Q: How does a small protein grip a site that mixes oily side chains, acidic groups and exposed loop backbone? That is the problem posed by GrdX protein from Bacillota.

The target sequence, possibly one domain of the protein, is: MSCIIFTNNPLIKDVFSSTYEIQFCEKDYIGVLETVRDKIHLGHILLSHPLAGSIKPNETPYRTILISKNKKNLDYNSLSIIESAITTARKFMENKMTPNWTDIALLDFQTVDFSLIEGILNNMTNFE

The starting minibinder is: HIWTIYIDDDLYFILEEEEPGIYRLALNLDLKGTDEFKDTPVIGGSFNLAVKIIERIAKMRAQ

Structure prediction before any mutation:
């Protein structure tokens, strides 16, 4: 299945750029979500849930989302999911500050994000 | 069923089976400028995914 990876996680950029089409977003967590929403309006479809995992939006700075490479008519299911995700993420960030993580903890968040997306990508390959 | 997995004295993971076959992994993560840590849930999913994450973080930190 052909996909585009939208991410602000430099580990994903470094590891997956030779294998997948990467759009590296020099943006915060919400900025990644909003960038993907713009692509959904252009006809791309969500291939992963924008809030995948158990980690709270205000705790991790990193987010990675998969969308279809091909564009079609606006997918209302994808639009509904991304709008709900943005609303949820904004609510968390309005009421809670991101902890002042060590550099080592930030690398751990990158590793978690990478491992989650790797699992999703592997499952997509196995369905073919 | 709950497991606490120590990498060293200051680093541990908490792995909990919430439902049969469904696991929650939390990391004990360091805050800058203090001796404090924060237990931070990071996944809910399969045992194999949780173990892979634990192994990668352990390897990264050993470097």

A: The binder meets that mixture with two strands, a loop and a helix. Nothing here is measured: the structures and all effects on binding are computed. Each mutant is built from and compared with the template, the best design so far.

Q: What comes of changing the binder's lysine 32 to histidine?

A: The predicted effect is strongly negative. Loop residue Lys32 shares a backbone hydrogen bond with target Asn100, touches Trp101 and Thr102, and forms a salt bridge with Asp103. The mutant cannot be placed reliably. Histidine is shorter and mostly uncharged, and may suit this loop less well.

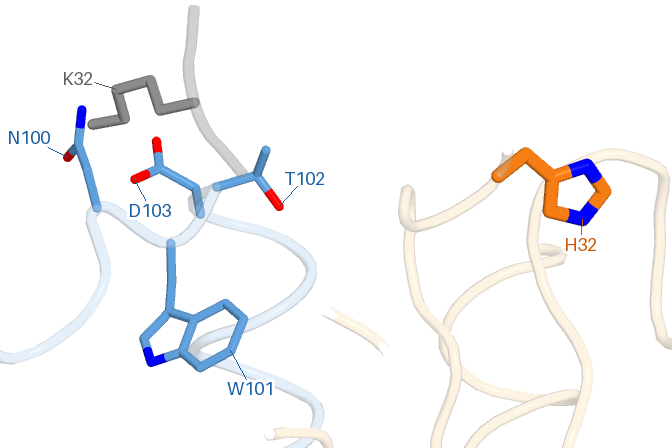
Lysine 32 to histidine, overlaid on the template's pose, with the old side chain gray, the new one orange and target Asn100 through Asp103 blue. The close-ups each come from a single predicted structure, whose polar contacts are dashed; some don't hold up in repeat predictions, and the text doesn't count them.

Q: What about threonine 40 to valine with proline 41 to asparagine?

A: The predicted effect is positive, and this becomes the template. On the fourth strand, Val40 keeps threonine's contacts with target Glu59 and Phe109 and adds Trp101. Asn41, like proline, only grazes target Ser54 and Ile55. Replacing a hydroxyl with a methyl may suit the aromatic patch, and removing proline may help the strand, but their contributions cannot be separated.

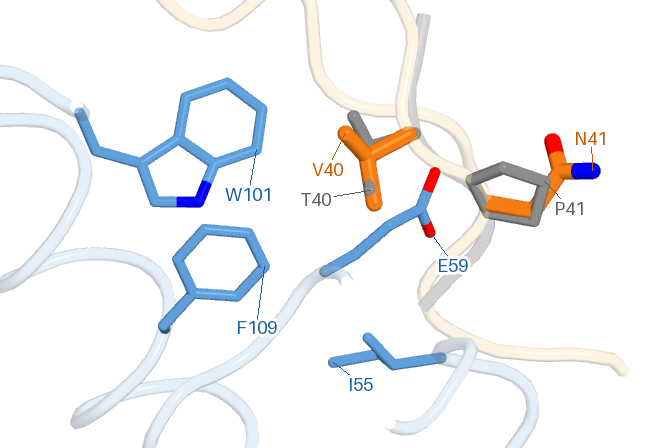
Threonine 40 to valine and proline 41 to asparagine, with target Ile55, Glu59, Trp101 and Phe109.

Q: And leucine 31 to asparagine with valine 40 to tyrosine?

A: This pair has a large negative predicted effect. Both original residues touch target Trp101, and the mutant has no dependable placement. Asparagine may be too polar there, or tyrosine too bulky.

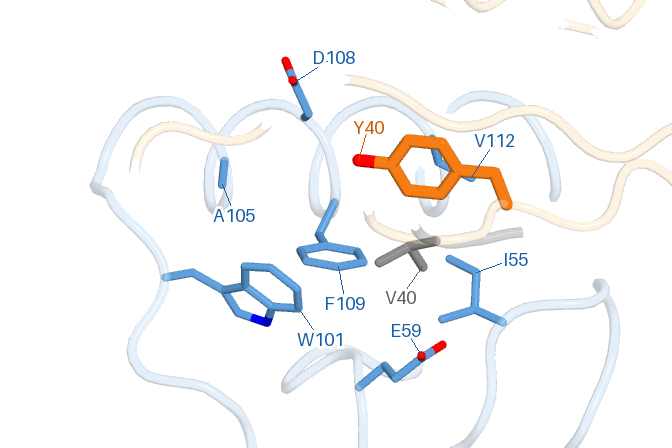
Valine 40 to tyrosine, overlaid on the template's pose near target Ile55, Trp101 and Phe109.

Q: How does arginine 56 to leucine fare?

A: Its predicted effect is strongly negative. From the binder's helix, Arg56 lies against target Thr111 and Phe114, hydrogen-bonds to Ser115 and pairs with Glu118. Leucine can make neither polar interaction, though without a trustworthy complex the cause stays open.

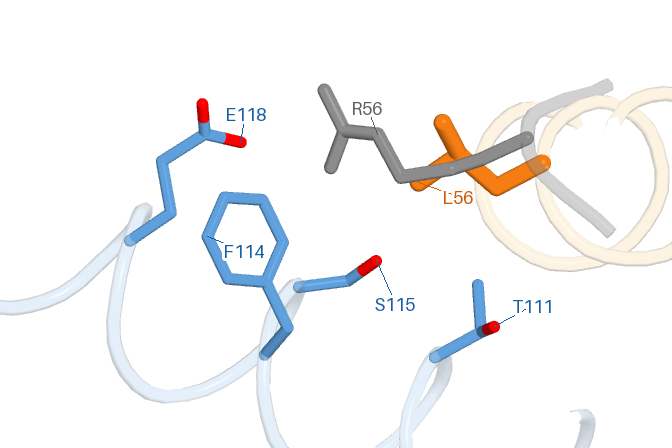
Arginine 56 to leucine, overlaid on the template's pose near target Thr111, Phe114, Ser115 and Glu118.

Q: What about lysine 32 to histidine with valine 42 to tyrosine?

A: The prediction is strongly negative, with no clear binding arrangement. Val42, on the fourth strand, pairs its backbone with target Ser54 and nestles against target Ile55 and Val112. A large ring may not fit there, but this mutant alone cannot divide the blame.

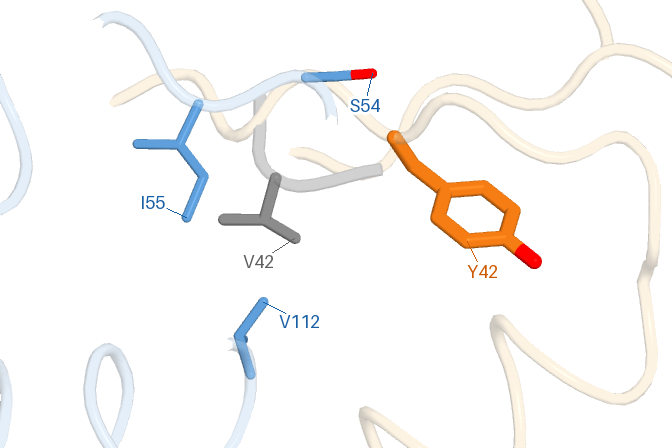
Valine 42 to tyrosine, overlaid on the template's pose near target Ser54, Ile55 and Val112.

Q: And asparagine 41 to threonine with arginine 56 to glycine?

A: The predicted effect is neutral, so the template stays. Thr41 just brushes target Ile55, and Gly56 retains only a faint touch on target Thr111. The salt bridges to target Glu118 disappear, while binder Lys38 and Val40 gain contacts with target Pro99 and Ile55, respectively. Arginine is dispensable here, so its lost contacts may not explain the leucine result, unless Thr41 compensates.

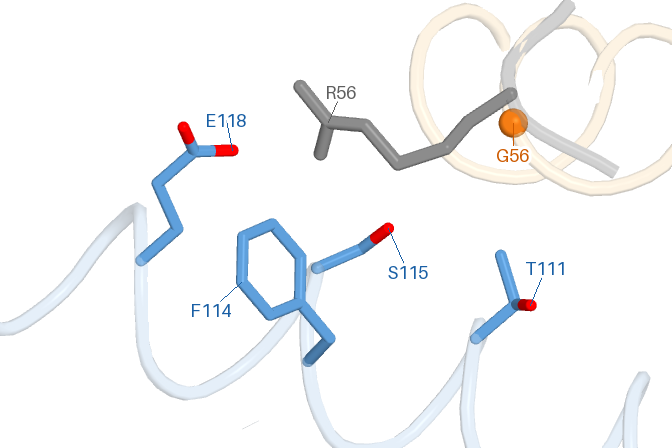
Arginine 56 to glycine, with target Thr111, Phe114, Ser115 and Glu118.

Q: What does lysine 38 to valine do?

A: It is neutral in the prediction and is not kept. Either side chain at this fourth-strand position rests on target Trp101, suggesting that the contact needs hydrocarbon more than charge.

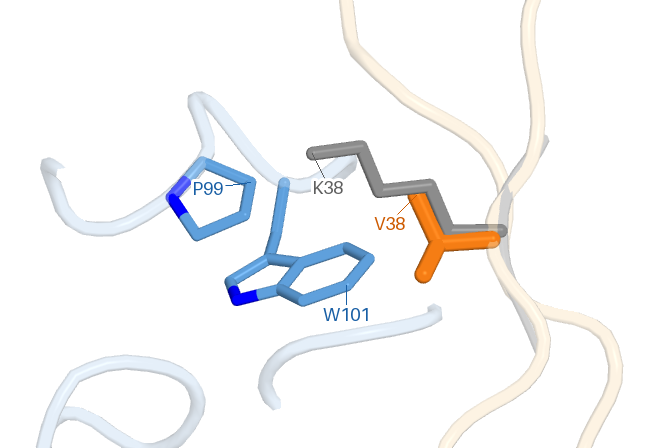
Lysine 38 to valine, with target Pro99 and Trp101.

Q: How about valine 42 to isoleucine with arginine 61 to asparagine?

A: Together they have a strongly negative predicted effect, leaving the binder's position uncertain. Helix residue Arg61 touches target Ile104 and forms a salt bridge with Asp108, which asparagine cannot reproduce. Isoleucine might also crowd target Ile55 and Val112.

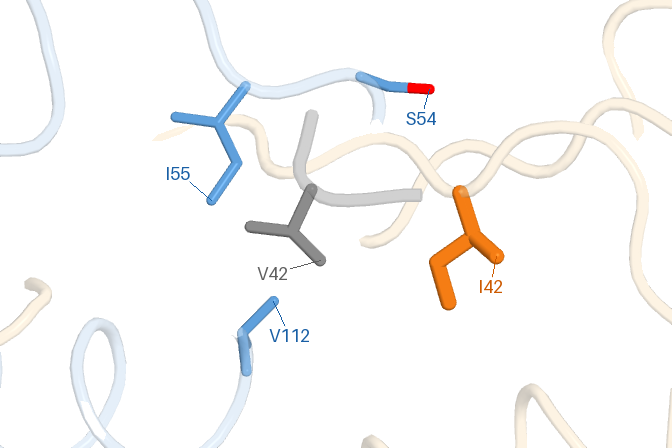
Valine 42 to isoleucine, overlaid on the template's pose near target Ser54, Ile55 and Val112.

Q: And leucine 27 to isoleucine with arginine 61 to tyrosine?

A: The predicted effect is large and negative, and no reliable complex emerges. Leu27, on the third strand, only skims target Asp108 and Val112. Tyrosine removes the charge that pairs with Asp108, a plausible cost, although the reshaped strand residue could also matter.

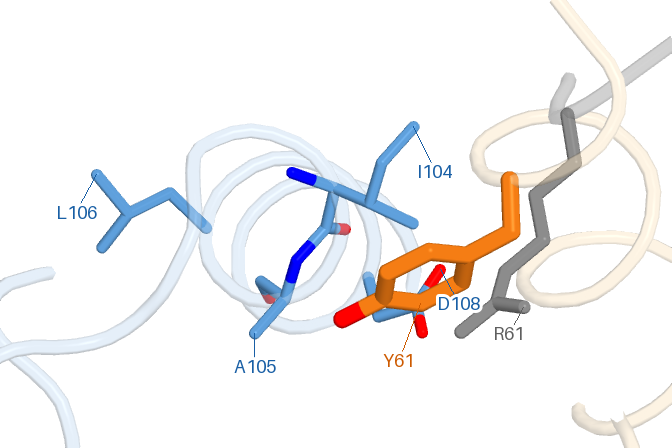
Arginine 61 to tyrosine, overlaid on the template's pose near target Ile104 and Asp108.

Q: What about lysine 32 to valine with arginine 61 to lysine?

A: The prediction is strongly negative, without a settled placement. Lysine keeps the charge facing target Asp108 but lacks arginine's broad hydrogen-bonding head. Branched valine may disturb the loop's pairing with target Asn100. Either could be responsible.

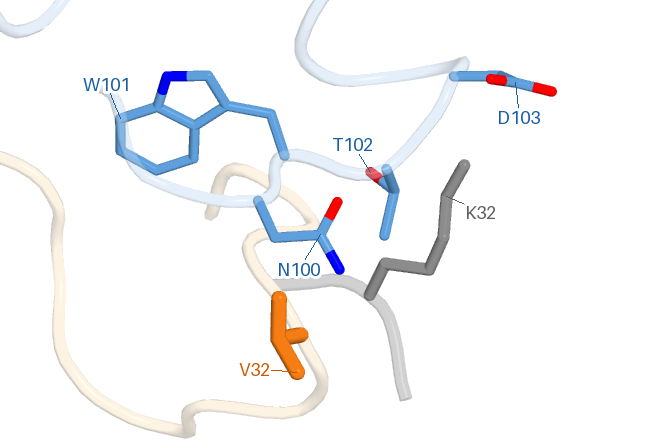
Lysine 32 to valine, overlaid on the template's pose near target Asn100 through Asp103.

Q: What follows from isoleucine 57 to arginine?

A: A large negative effect is predicted. Ile57 sits in the helix against target Asp108 and Thr111. Despite the nearby acid, the arginine mutant finds no convincing fit, perhaps because this spot needs compact, nonpolar packing.

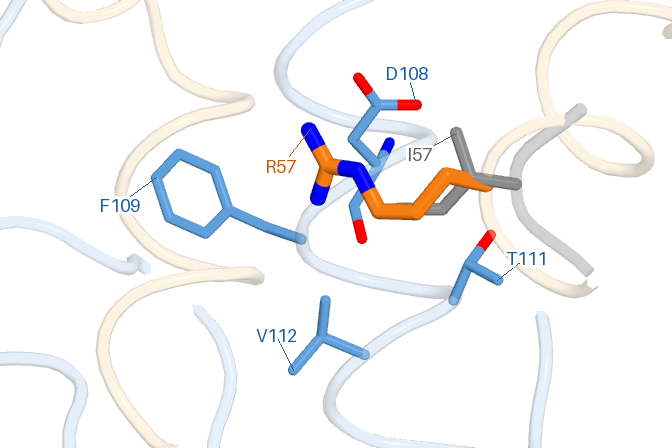
Isoleucine 57 to arginine, overlaid on the template's pose near target Asp108 and Thr111.

Q: And lysine 32 to histidine alone, on the current template?

A: The predicted effect is negative. His32 keeps lysine's backbone bond to target Asn100 and its packing with Asn100 and Thr102, so the contacts do not explain the decline. Since this complex stays well defined, Tyr42 probably contributes to the larger loss in the earlier pair.

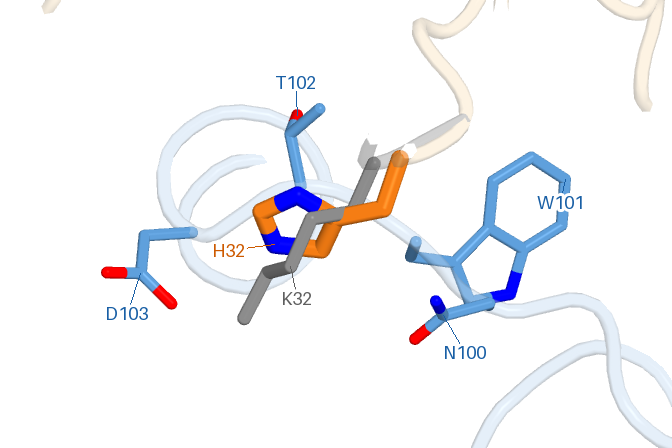
Lysine 32 to histidine, with target Asn100 through Asp103.

Q: How does isoleucine 53 to asparagine fare?

A: Its predicted effect is strongly negative. Helix residue Ile53 leans on target Ser115, and the mutant cannot be positioned with confidence. A polar amide may be a poor replacement for that hydrocarbon surface.

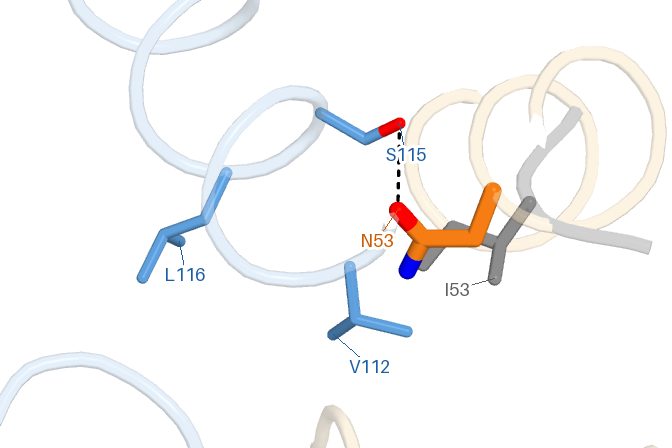
Isoleucine 53 to asparagine, with target Val112, Ser115 and Leu116.

Q: And isoleucine 53 to serine?

A: This too is strongly negative in the prediction, with no dependable complex. Neither polar residue replaces isoleucine beside target Ser115, suggesting a need for nonpolar bulk, either at the interface or within the binder's fold.

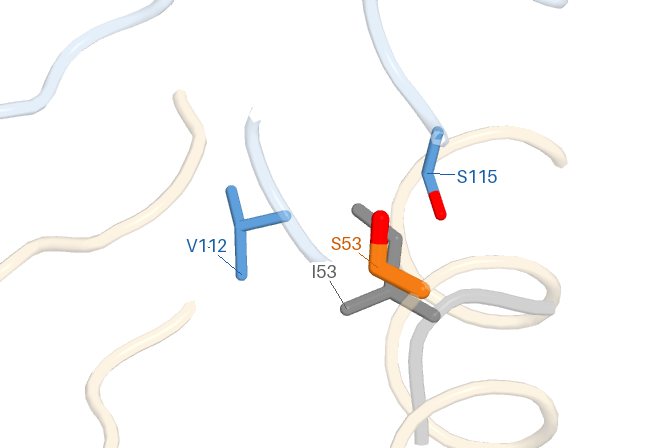
Isoleucine 53 to serine, with target Val112 and Ser115.

Q: What does leucine 29 to isoleucine do?

A: The predicted effect is strongly positive, making this the template. On the third strand, Ile29 keeps target Trp101, Ala105 and Phe109 but leaves Asp108. Binder Asn41 gains a backbone hydrogen bond with target Ile55, Val40 reaches that same residue, and binder Leu49 meets target Ser115. Binder Asp30 loses its bonds to target Thr102. Isoleucine branches close to the backbone and favors strands, so it may seat the sheet better.

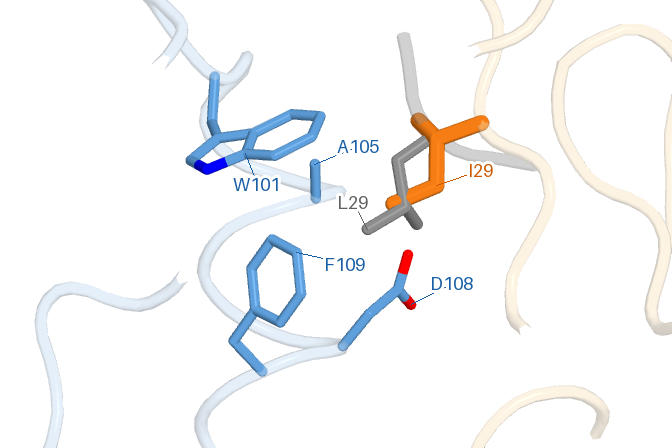
Leucine 29 to isoleucine, with target Trp101, Ala105, Asp108 and Phe109.

Q: What about isoleucine 43 to arginine?

A: It has a large negative predicted effect. This fourth-strand position trades packing against target Leu116 for a backbone hydrogen bond to target Ser54. Meanwhile, binder Asn41, Val42 and Gly44 lose their bonds to target Ile55 and Ser54. The nonpolar contact may hold the strand in line.

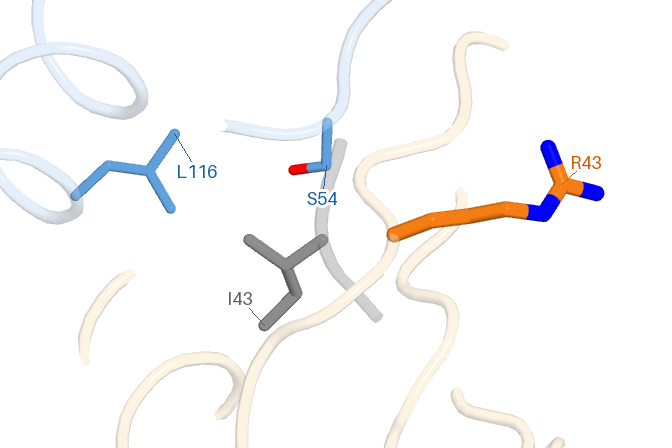
Isoleucine 43 to arginine, with target Ser54 and Leu116.

Q: And isoleucine 29 to leucine with valine 42 to asparagine?

A: The prediction is strongly negative, and the placement becomes unreliable. Leucine undoes the earlier gain beside target Trp101 and Phe109, but the previous template has a defined complex with Leu29. That implicates Asn42 as well, probably too polar for target Ile55 and Val112.

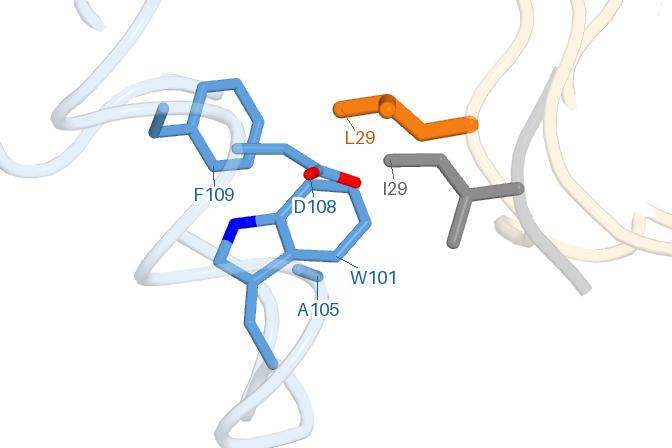
Isoleucine 29 to leucine, with target Trp101, Ala105, Asp108 and Phe109.

Q: How about lysine 38 to valine with valine 40 to glutamate?

A: Their predicted effect is strongly negative. Val38 keeps target Trp101 but loses Pro99. Glu40 gains a salt bridge with target Lys56, yet gives up target Ile55, Trp101 and Phe109 and approaches the like charge of target Glu59. Since Val38 alone is neutral on the previous template, glutamate is the likelier cause.

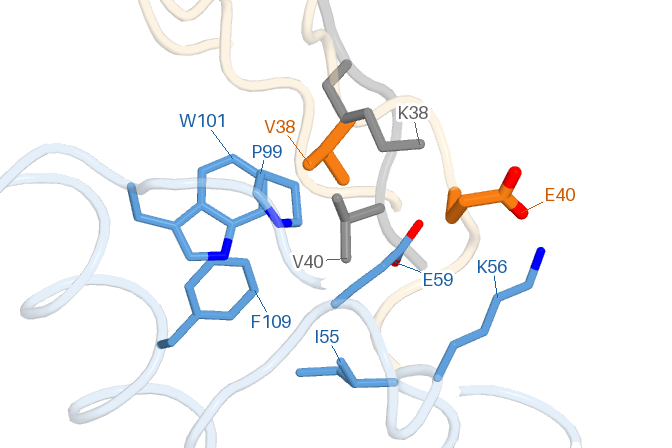
Lysine 38 to valine and valine 40 to glutamate, with target Lys56, Glu59, Trp101 and Phe109.

Q: What does aspartate 30 to arginine do?

A: The predicted effect is positive, and the substitution joins the template. Asp30, on the third strand, has no consistent target contact, and Arg30 scarcely reaches target Thr102. Contacts do not explain the gain, though the charge reversal might suit this acidic surface.

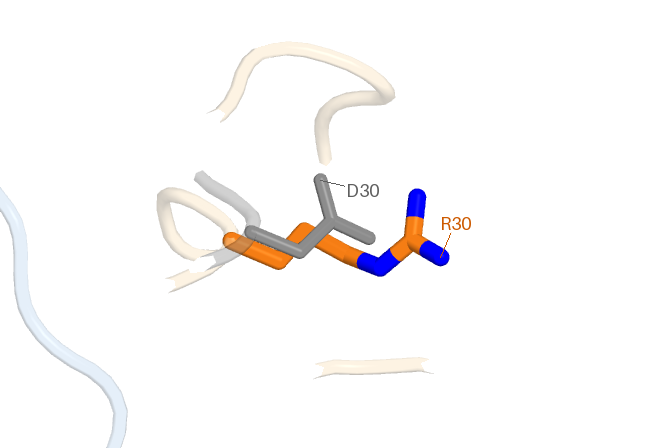
Aspartate 30 to arginine, with no target residue close enough to draw.

Q: Which design is best overall?

A: The one combining leucine 29 to isoleucine, aspartate 30 to arginine, threonine 40 to valine and proline 41 to asparagine. Against the start, the predicted effect is strongly positive, and the interface is modelled with confidence.

Its sequence is: HIWTIYIDDDLYFILEEEEPGIYRLALNIRLKGTDEFKDVNVIGGSFNLAVKIIERIAKMRAQ

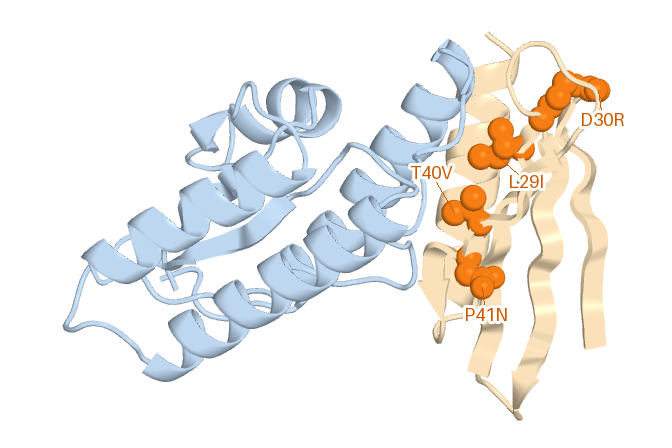
The whole final complex, with the target pale blue, the binder pale orange and side chains that differ from the start as orange spheres.

Q: So what does this target want from a binder?

A: The predictions favor compact, branched hydrocarbons on the strands: Ile29 and Val40 against target Trp101 and Phe109, Val42 against target Ile55 and Val112, and Ile43 against target Leu116. Backbone hydrogen bonds flank that packing, from binder Asn41, Val42 and Gly44 to target Ser54 and Ile55, and from binder Lys32 to target Asn100.

On the binder's helix, they favor nonpolar Ile53 and Ile57, and probably Arg61 opposite target Asp108, though that residue never changes alone. Binder position 30 prefers arginine to aspartate, position 38 accepts valine, and position 56 tolerates glycine alongside Thr41, but not leucine on its own.

They argue against histidine at binder position 32, polar or charged replacements at the nonpolar contacts, and probably large rings at 40 and 42. A new salt bridge is not expected to repay lost packing on the aromatic patch.